Biochemist: Our target is a BON domain-containing protein from Pirellulales, possibly just one domain of it, and the binder is a nanobody. Residue numbers run straight along each chain.
Target sequence: MNPSMERTGTISSNRVAEAARARLRNHPHPPIQEISCECDTEGRLVLRGRLPSYYLKQLAQTAVARLPGVEQVLNETEVVRRTV
Starting nanobody: QVQLQESGGGLVQAGGSLRLSCAASGTSGNILFSGWYRQAPGKERELVASIDNGGEIDYADSVKGRFTISRDNAKNTVYLQMNSLKPEDTAVYYCAVLLPLPGRKGIFKRYWGQGTQVTVSS

Predicted starting complex, target first:
Amino acid sequence: MNPSMERTGTISSNRVAEAARARLRNHPHPPIQEISCECDTEGRLVLRGRLPSYYLKQLAQTAVARLPGVEQVLNETEVVRRTV
Amino acid sequence: QVQLQESGGGLVQAGGSLRLSCAASGTSGNILFSGWYRQAPGKERELVASIDNGGEIDYADSVKGRFTISRDNAKNTVYLQMNSLKPEDTAVYYCAVLLPLPGRKGIFKRYWGQGTQVTVSS
């Protein structure tokens, strides 16, 4: 096994995911700071977590889309509102 | 199919102006994010300016005050007005947009233009 080729796809995905996590963690809206992201087996950047509004769901998505290495986004965040 | 058509690049003397256009065709959805990126030889592609569907705009520090991003939603077109151009602005400029992937719920895909050369001579 060639060490330089080992996990090449995983290494590239980890770097994009790490950059995306940094953007989310530094986001001005605190609920977005709690959103996790990872590259899935399809090569998409997948966002997960809970957000209080659809507006914040879209903001989290566009925050990571600014990165030039992000080619696809699957936004699996859940909008959770109080219902009474 | 989605296509991005960039125009407006070229050769210009330092201090001059250019306006780049990027027209999106073949789309059935709203553009959620538009951005201009540039890549000089031997360098990584970098964000120059971006605008999202909420109207949030971001500029690279090196272009603030000289470049202006805008869009025309009726024409699905994003523009980059470049004033006070400098030799260090020389690069291939790419537009990119984020769009919903047809037939796939919750998935958004970035599409890139072919690039347009901007060359600023001293």
How does this design sit?

Structural biologist: It covers a helical surface and the neighbouring strand. The binder's Phe33, in CDR1, lies against the target's Arg66. In CDR2, Ser50 and Asp52 also reach Arg66, while Asn53 hydrogen-bonds to Gln58. CDR3 runs beside the target's strand, where Gly106 and Phe108 pair backbone to backbone with Asn75 and Val73, Ile107 rests on Arg44 and Leu74, and Arg110 holds several backbone positions. The framework residues Tyr37 and Trp112 rest on Pro68. One caution: the structures and the binding effects alike are computed, not measured, so read each as a prediction.

Biochemist: Start with Phe33Tyr/Asp58Asn. What is at stake there?

Structural biologist: Phe33 covers the target's Arg66, and Asp58, in CDR2, only just reaches the same arginine. With both replacements, predicted binding is reduced, so the starting design remains the template. Tyr33 still lies on Arg66, and Asn58 now sits against it too. Extra contact evidently isn't enough. One possible reason is that asparagine lacks the negative charge that suits an arginine, but the pair doesn't show which replacement is responsible.

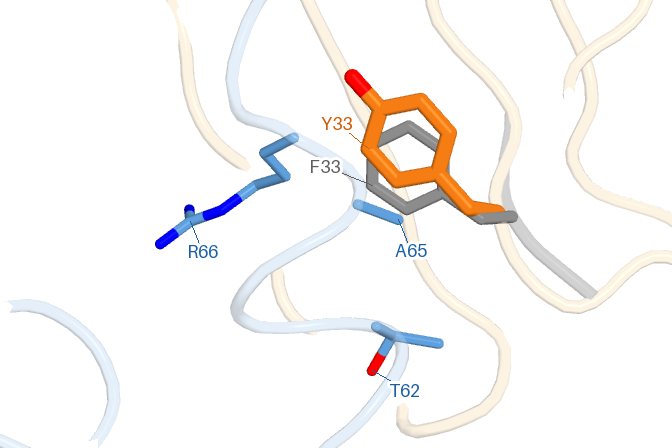
Close-up of Phe33Tyr, old side chain gray and new one orange, with the target's Thr62, Ala65 and Arg66 in blue. Dashes in these pictures mark polar contacts in a single prediction; a bond that most other predictions lack is treated as absent in the text.

Biochemist: Next is Asn53Met/Arg110Tyr. What do those two residues do in the template?

Structural biologist: Asn53 hydrogen-bonds to the target's Gln58. Arg110, in CDR3, does more: its side chain hydrogen-bonds to the backbone of Ala65, Leu67 and Val70, and it also pairs with Glu71 through its own backbone and lies against that residue. Predicted binding is greatly reduced, and the template stands. The model can't place this variant reliably, so there are no new contacts to interpret. Losing arginine's long, charged, hydrogen-bonding side chain is a plausible cause, though Asn53Met may contribute.

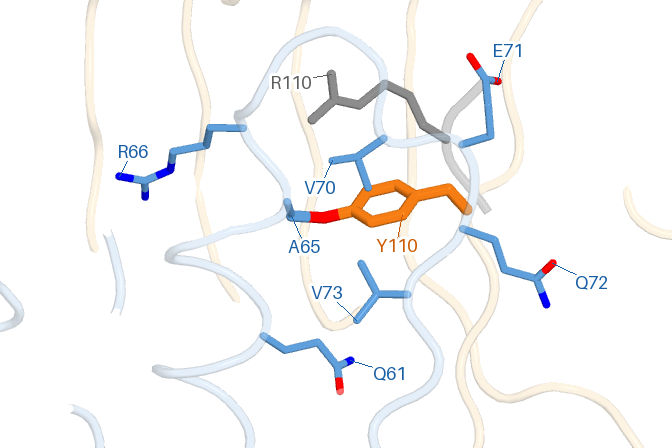
Close-up of Arg110Tyr, with target residues including Ala65, Arg66, Val70 and Glu71.

Biochemist: What about Ile107Leu, which only changes the shape of a greasy side chain?

Structural biologist: Ile107 is in CDR3, resting on the target's Arg44 and Leu74. The replacement gives a large improvement in predicted binding, so Leu107 is carried forward in the new template. Curiously, the listed contacts shrink: Leu107 keeps Leu74 but no longer rests on Arg44. The two side chains are equally hydrophobic and differ only in branching, so the contacts don't explain an effect of this size.

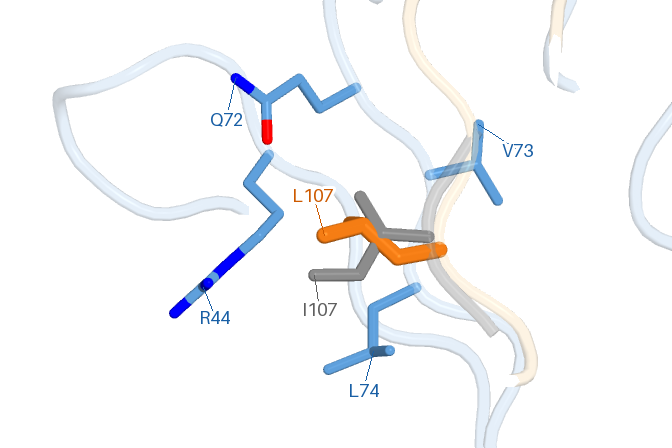
Close-up of Ile107Leu beside the target's Arg44, Gln72, Val73 and Leu74.

Biochemist: Now Asp52Thr in CDR2. What does the aspartate touch at this stage?

Structural biologist: In this template it hydrogen-bonds to the target's Thr62 and lies against it. Predicted binding is unchanged with threonine, and the template keeps Asp52. Thr52 still rests on Thr62 but without the hydrogen bond. Elsewhere, the binder's framework Glu44 forms a salt bridge with the target's Arg15, which may offset that loss.

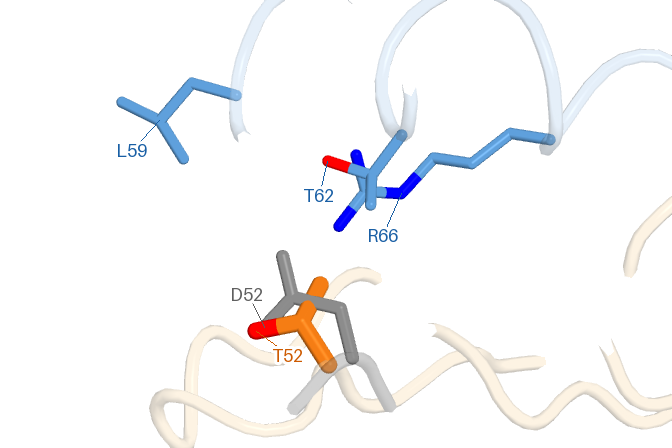
Close-up of Asp52Thr, with the target's Leu59, Thr62 and Arg66.

Biochemist: Consider Gly54Tyr/Asp58Glu, also in CDR2. One adds a large aromatic ring, the other lengthens an acid.

Structural biologist: Gly54 has no lasting contact with the target, and Asp58 lies against Arg66. Predicted binding is improved, and both replacements enter the template. Tyr54 now rests on the target's Tyr55 and Gln58, while Glu58 forms salt bridges with Arg23 and Arg66. The binder's Glu56 also gains a hydrogen bond to Tyr55, although Asp52 loses its packing against Thr62. A longer acid reaching two arginines is a sensible explanation, but the new tyrosine arrives at the same time, so the credit can't be divided here.

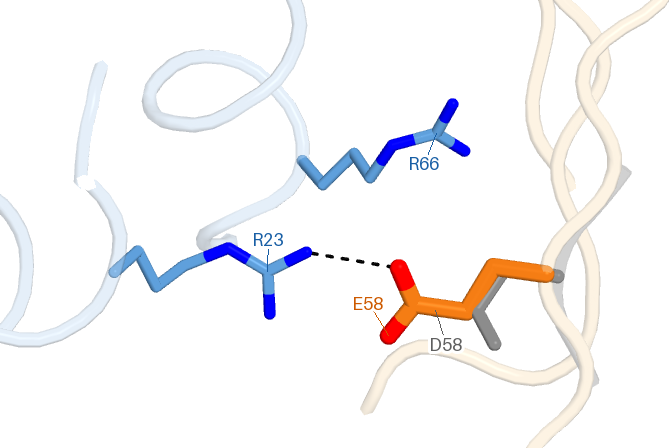
Close-up of Asp58Glu facing the target's Arg23 and Arg66.

Biochemist: Glu56 now has a partner. What does Glu56Asp do?

Structural biologist: The partner is the target's Tyr55, through a hydrogen bond. Predicted binding holds steady, and the template retains Glu56. Asp56 makes the same hydrogen bond. Both residues are acids, so the shorter side chain seems able to do the same job.

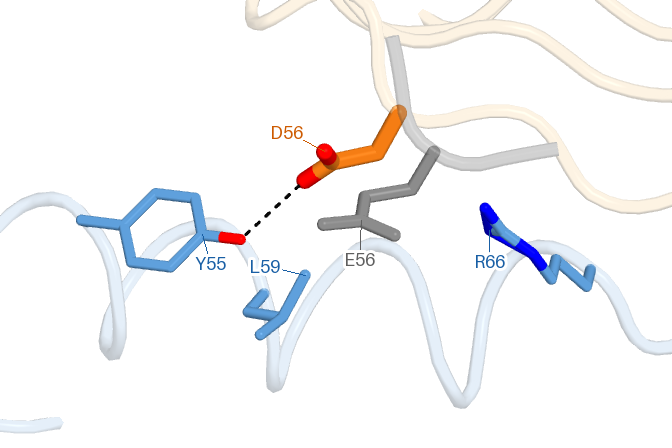
Close-up of Glu56Asp near the target's Tyr55, Leu59 and Arg66.

Biochemist: Then Asp52Phe/Tyr54Phe, which puts two phenylalanines in CDR2.

Structural biologist: In this template Asp52 forms a salt bridge with the target's Arg66, and Tyr54 rests on Tyr55 and Gln58. Predicted binding is reduced, so neither replacement is kept. Phe52 moves its contact to Thr62 and gives up the salt bridge, while Phe54 stays on the same two residues as before. Exchanging a charge partner for a ring is the likelier problem, but this variant alone can't prove it.

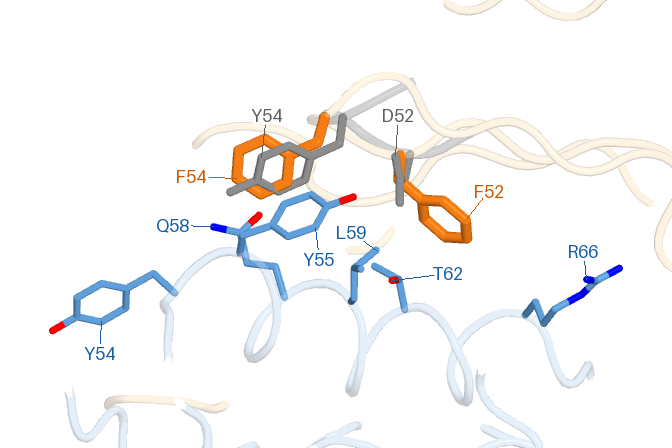
Close-up of Asp52Phe and Tyr54Phe, with target residues including Tyr55, Gln58, Thr62 and Arg66.

Biochemist: Moving to CDR3, what about Arg104Asn/Gly106Ala?

Structural biologist: Arg104 is in mixed company. It forms a salt bridge with the target's Glu76 and lies on Leu74, but it is also close to Arg44, which has the same charge. Gly106 pairs with Asn75 backbone to backbone. The variant matches the template in predicted binding, and the template stays as it is. Asn104 merely grazes Leu74, Ala106 keeps the backbone pairing, and the binder's Leu32 comes to rest on Gln58. Perhaps losing the salt bridge is balanced by relief from the like charge.

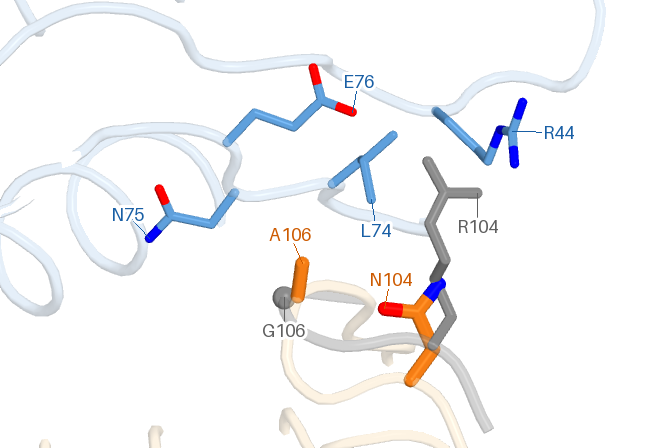
Close-up of Arg104Asn and Gly106Ala near the target's Arg44, Leu74, Asn75 and Glu76.

Biochemist: Ser50 hydrogen-bonds to the target's Arg66. Ser50Glu would put an acid there instead.

Structural biologist: On paper that looks attractive, yet predicted binding is greatly reduced, and Ser50 stays in the template. Glu50 does form a salt bridge with Arg66 and lies against it, so the contact list alone would mislead us. Arg66 already has acidic neighbours in the binder's Asp52 and Glu58. A third acid may add more crowding and repulsion than attraction.

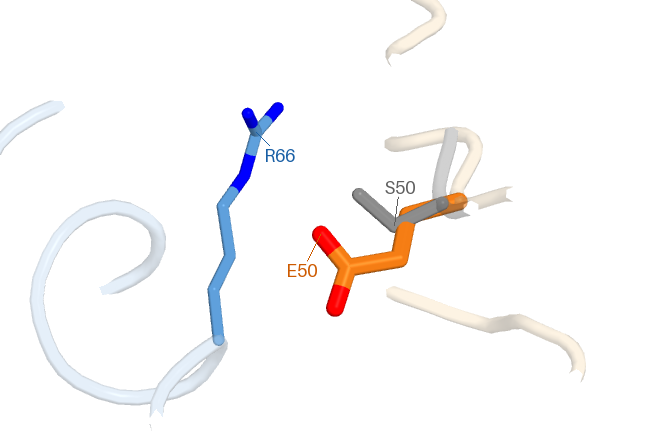
Close-up of Ser50Glu facing the target's Arg66.

Biochemist: Phe33Leu/Phe108Ala removes two aromatic rings at once. What were they doing?

Structural biologist: Phe33 lies on the target's Thr62 and Arg66. Phe108 rests on Gln61 and pairs with Val73 through its backbone. Predicted binding is improved, and both replacements join the template. Leu33 covers Thr62, Ala65 and Arg66. Ala108 keeps the backbone pairing but loses the packing on Gln61. Around them, the binder's Arg45 settles on Pro68, Ser50 adds a backbone hydrogen bond to Arg66, and Asp52 rests on Thr62 again. A compact hydrophobic side chain at 33 may fit this patch better than a ring, but the two replacements are never separated.

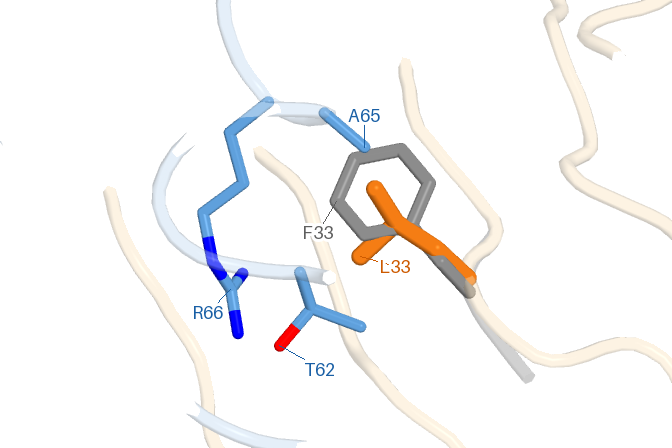
Close-up of Phe33Leu against the target's Thr62, Ala65 and Arg66.

Biochemist: Back to position 54 with Tyr54Ser. The tyrosine rests on the target's Tyr55 and Gln58.

Structural biologist: Predicted binding doesn't change appreciably, and Tyr54 remains in the template. Ser54 makes only marginal contact with Tyr55, Gln58 and Leu59, while the binder's Asp52 gains a hydrogen bond to Thr62. The ring's contacts may therefore be worth little, or the new hydrogen bond may make up for them.

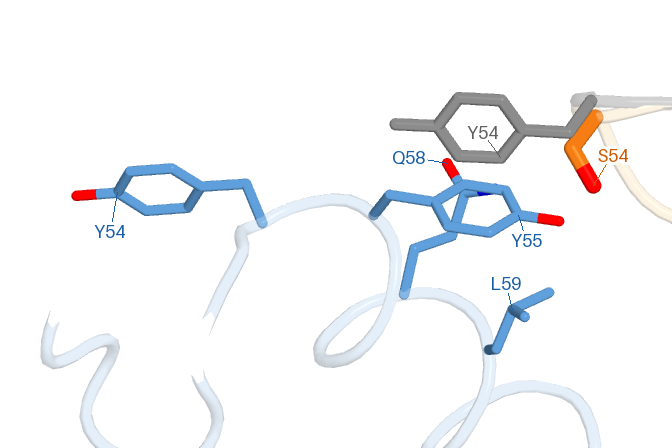
Close-up of Tyr54Ser, with the target's Tyr54, Tyr55, Gln58 and Leu59.

Biochemist: And Leu107Asn? That puts a polar group where leucine rests on the target's Leu74.

Structural biologist: Predicted binding is again unchanged, and the template keeps Leu107. Asn107 still touches Leu74, and its side chain hydrogen-bonds to the backbone of Asn75. Nearby, the binder's Leu101 picks up Gln72 as Lys109 lets go of it, and Arg104 leaves both Arg44 and Leu74. The new hydrogen bond plausibly compensates for the lost hydrophobicity.

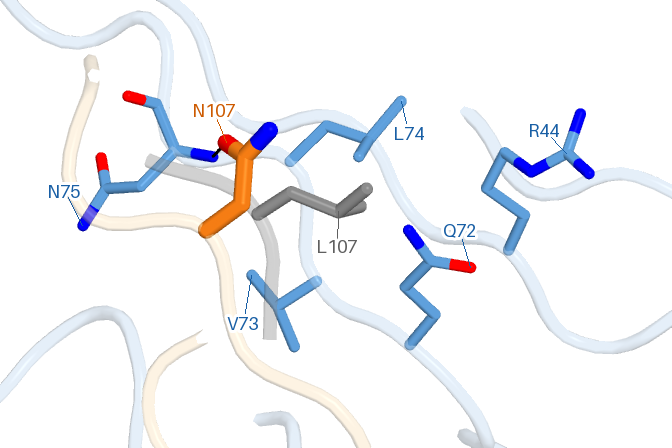
Close-up of Leu107Asn, with the target's Arg44, Gln72, Val73, Leu74 and Asn75.

Biochemist: Suppose that asparagine is combined with a shorter acid at 50: Ser50Asp/Leu107Asn.

Structural biologist: Ser50 holds the target's Arg66 through both its side chain and its backbone, and Leu107 is on Leu74 as before. Predicted binding is reduced, and the template stands. Asp50 forms a salt bridge with Arg66 and lies against it, but both serine hydrogen bonds are gone. Asn107 behaves as it did alone. Asp52 loses Thr62, Lys109 loses Gln72, and Arg110 loses its hold on the backbone of Val70. Since Leu107Asn by itself is neutral in this template, the aspartate is the probable cause, consistent with too much acid around one arginine.

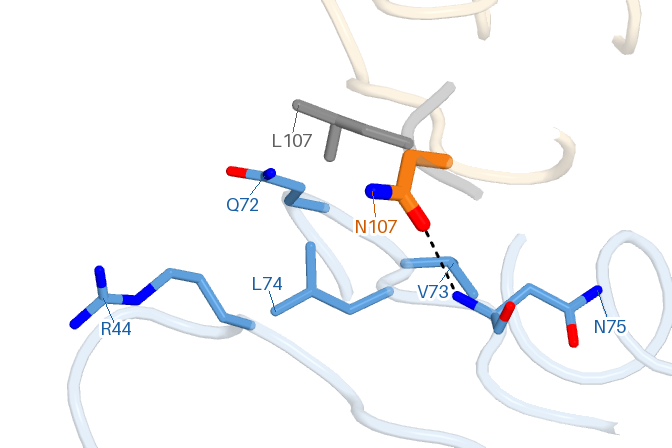
Close-up of Leu107Asn in the paired variant, with target residues including Leu74 and Asn75.

Biochemist: Ser50Gly/Ile51Pro goes the other way, removing the side chain at 50 and stiffening the next position.

Structural biologist: Ser50 makes those two kinds of hydrogen bond to the target's Arg66, while Ile51 hardly meets it. Predicted binding is greatly reduced, and neither replacement is kept. Gly50 has no lasting contact. Pro51 rests on Thr62 and hydrogen-bonds to Arg66 through its backbone, but the whole binder shifts: Leu33 loses Thr62, Ala65 and Arg66, while Asn53 and Tyr54 drift towards the target's His27 and Pro28. Losing serine's polar group and adding a rigid proline could each disturb the loop, and the pair can't tell us which matters more.

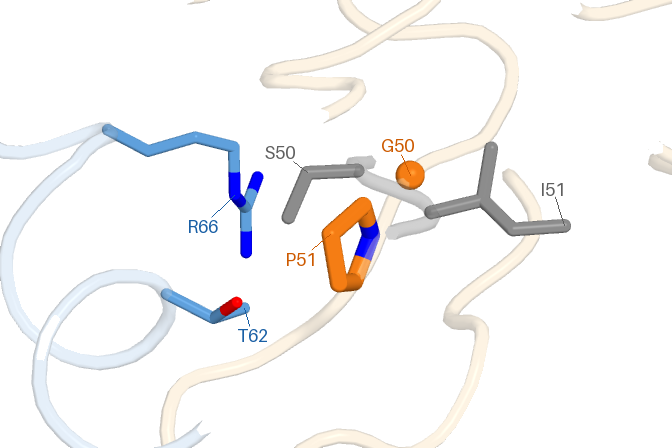
Close-up of Ser50Gly and Ile51Pro, with the target's Thr62 and Arg66.

Biochemist: Asn53 hydrogen-bonds to the target's Gln58. Can a smaller polar residue stand in, as in Asn53Ser?

Structural biologist: The prediction shows no real difference, and the template keeps Asn53. Ser53 makes the same hydrogen bond to Gln58, so a short polar side chain appears sufficient.

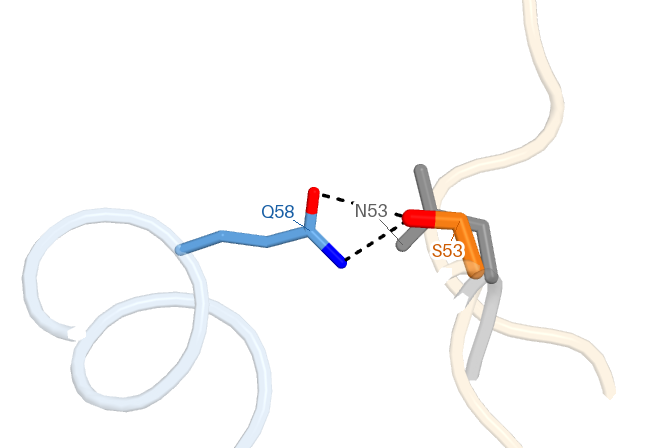
Close-up of Asn53Ser beside the target's Gln58.

Biochemist: Tyr54Phe now comes on its own, removing just the hydroxyl from a ring that lies on the target's Tyr55 and Gln58.

Structural biologist: Predicted binding is level with the template, which keeps Tyr54. Phe54 stays on Tyr55 and Gln58 and also reaches Leu59, so the hydroxyl seems dispensable. This also strengthens the suspicion that Asp52Phe did the damage in the earlier double variant, though the template has changed since then.

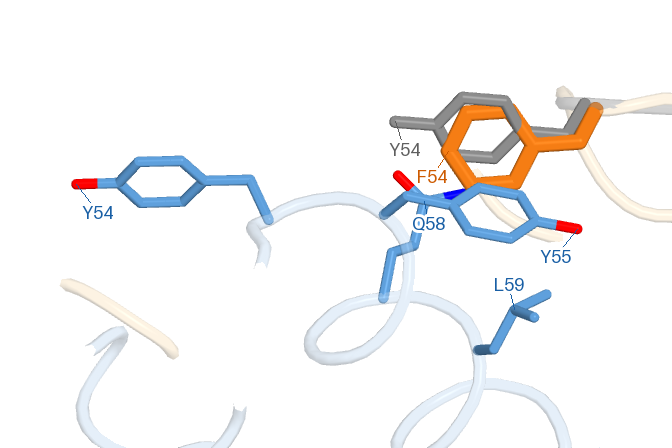
Close-up of Tyr54Phe, with the target's Tyr54, Tyr55, Gln58 and Leu59.

Biochemist: What of Lys105Trp in CDR3? The lysine makes only slight contact with the target's Leu74.

Structural biologist: Predicted binding is unchanged, and Lys105 stays. Trp105 makes the same slight contact, so even a large ring has little to work with at this edge of the interface.

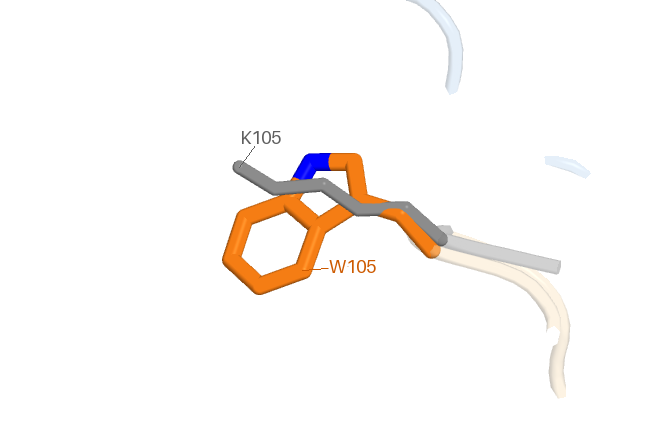
Close-up of Lys105Trp, where no target residue is close enough to be drawn.

Biochemist: So which design comes out on top?

Structural biologist: The template as it now stands, carrying Phe33Leu, Gly54Tyr, Asp58Glu, Ile107Leu and Phe108Ala. Its predicted binding is greatly improved over the starting design, and the model places its interface with confidence.
Final nanobody: QVQLQESGGGLVQAGGSLRLSCAASGTSGNILLSGWYRQAPGKERELVASIDNYGEIEYADSVKGRFTISRDNAKNTVYLQMNSLKPEDTAVYYCAVLLPLPGRKGLAKRYWGQGTQVTVSS

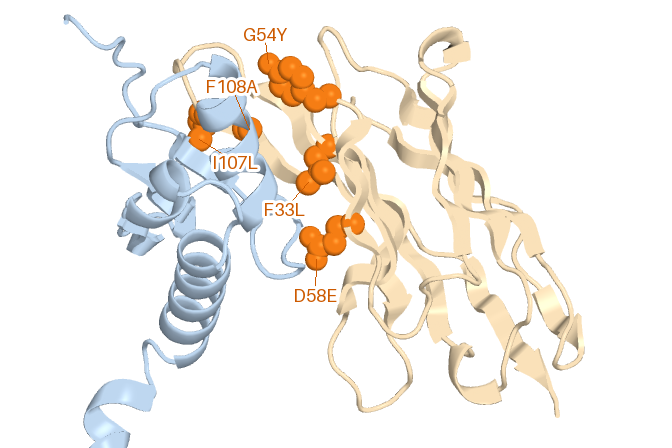
The whole final complex, target pale blue and binder pale orange, with the side chains that differ from the start as orange spheres.

Biochemist: What does this target want from a binder, then?

Structural biologist: The predictions favor a well-organized grip on the target's Arg66. At 58, a glutamate that can also reach Arg23 looks best, though it was tested only alongside Tyr54. At 50, keep the small, polar serine: both acids do worse despite their salt bridges, and glycine fails in company with Pro51. At 52, aspartate or threonine serves, while phenylalanine is suspect. At 33, leucine is favored over an aromatic ring, with the caveat that it arrived together with Ala108.

In CDR3, leucine at 107 is strongly favored over isoleucine for reasons the contacts don't reveal, and asparagine is tolerated there. Keep Arg110 for its hold on the target's backbone, remembering that its replacement was tested only with Asn53Met. Backbone pairing at 106 and 108 survives alanine.

Other positions are forgiving. A short polar residue suits 53, either acid suits 56, and 54 accepts tyrosine, phenylalanine or serine. Changes at 104 and 105 bring no predicted gain. Above all, avoid crowding Arg66 with more acid, and don't assume that an added contact means stronger predicted binding.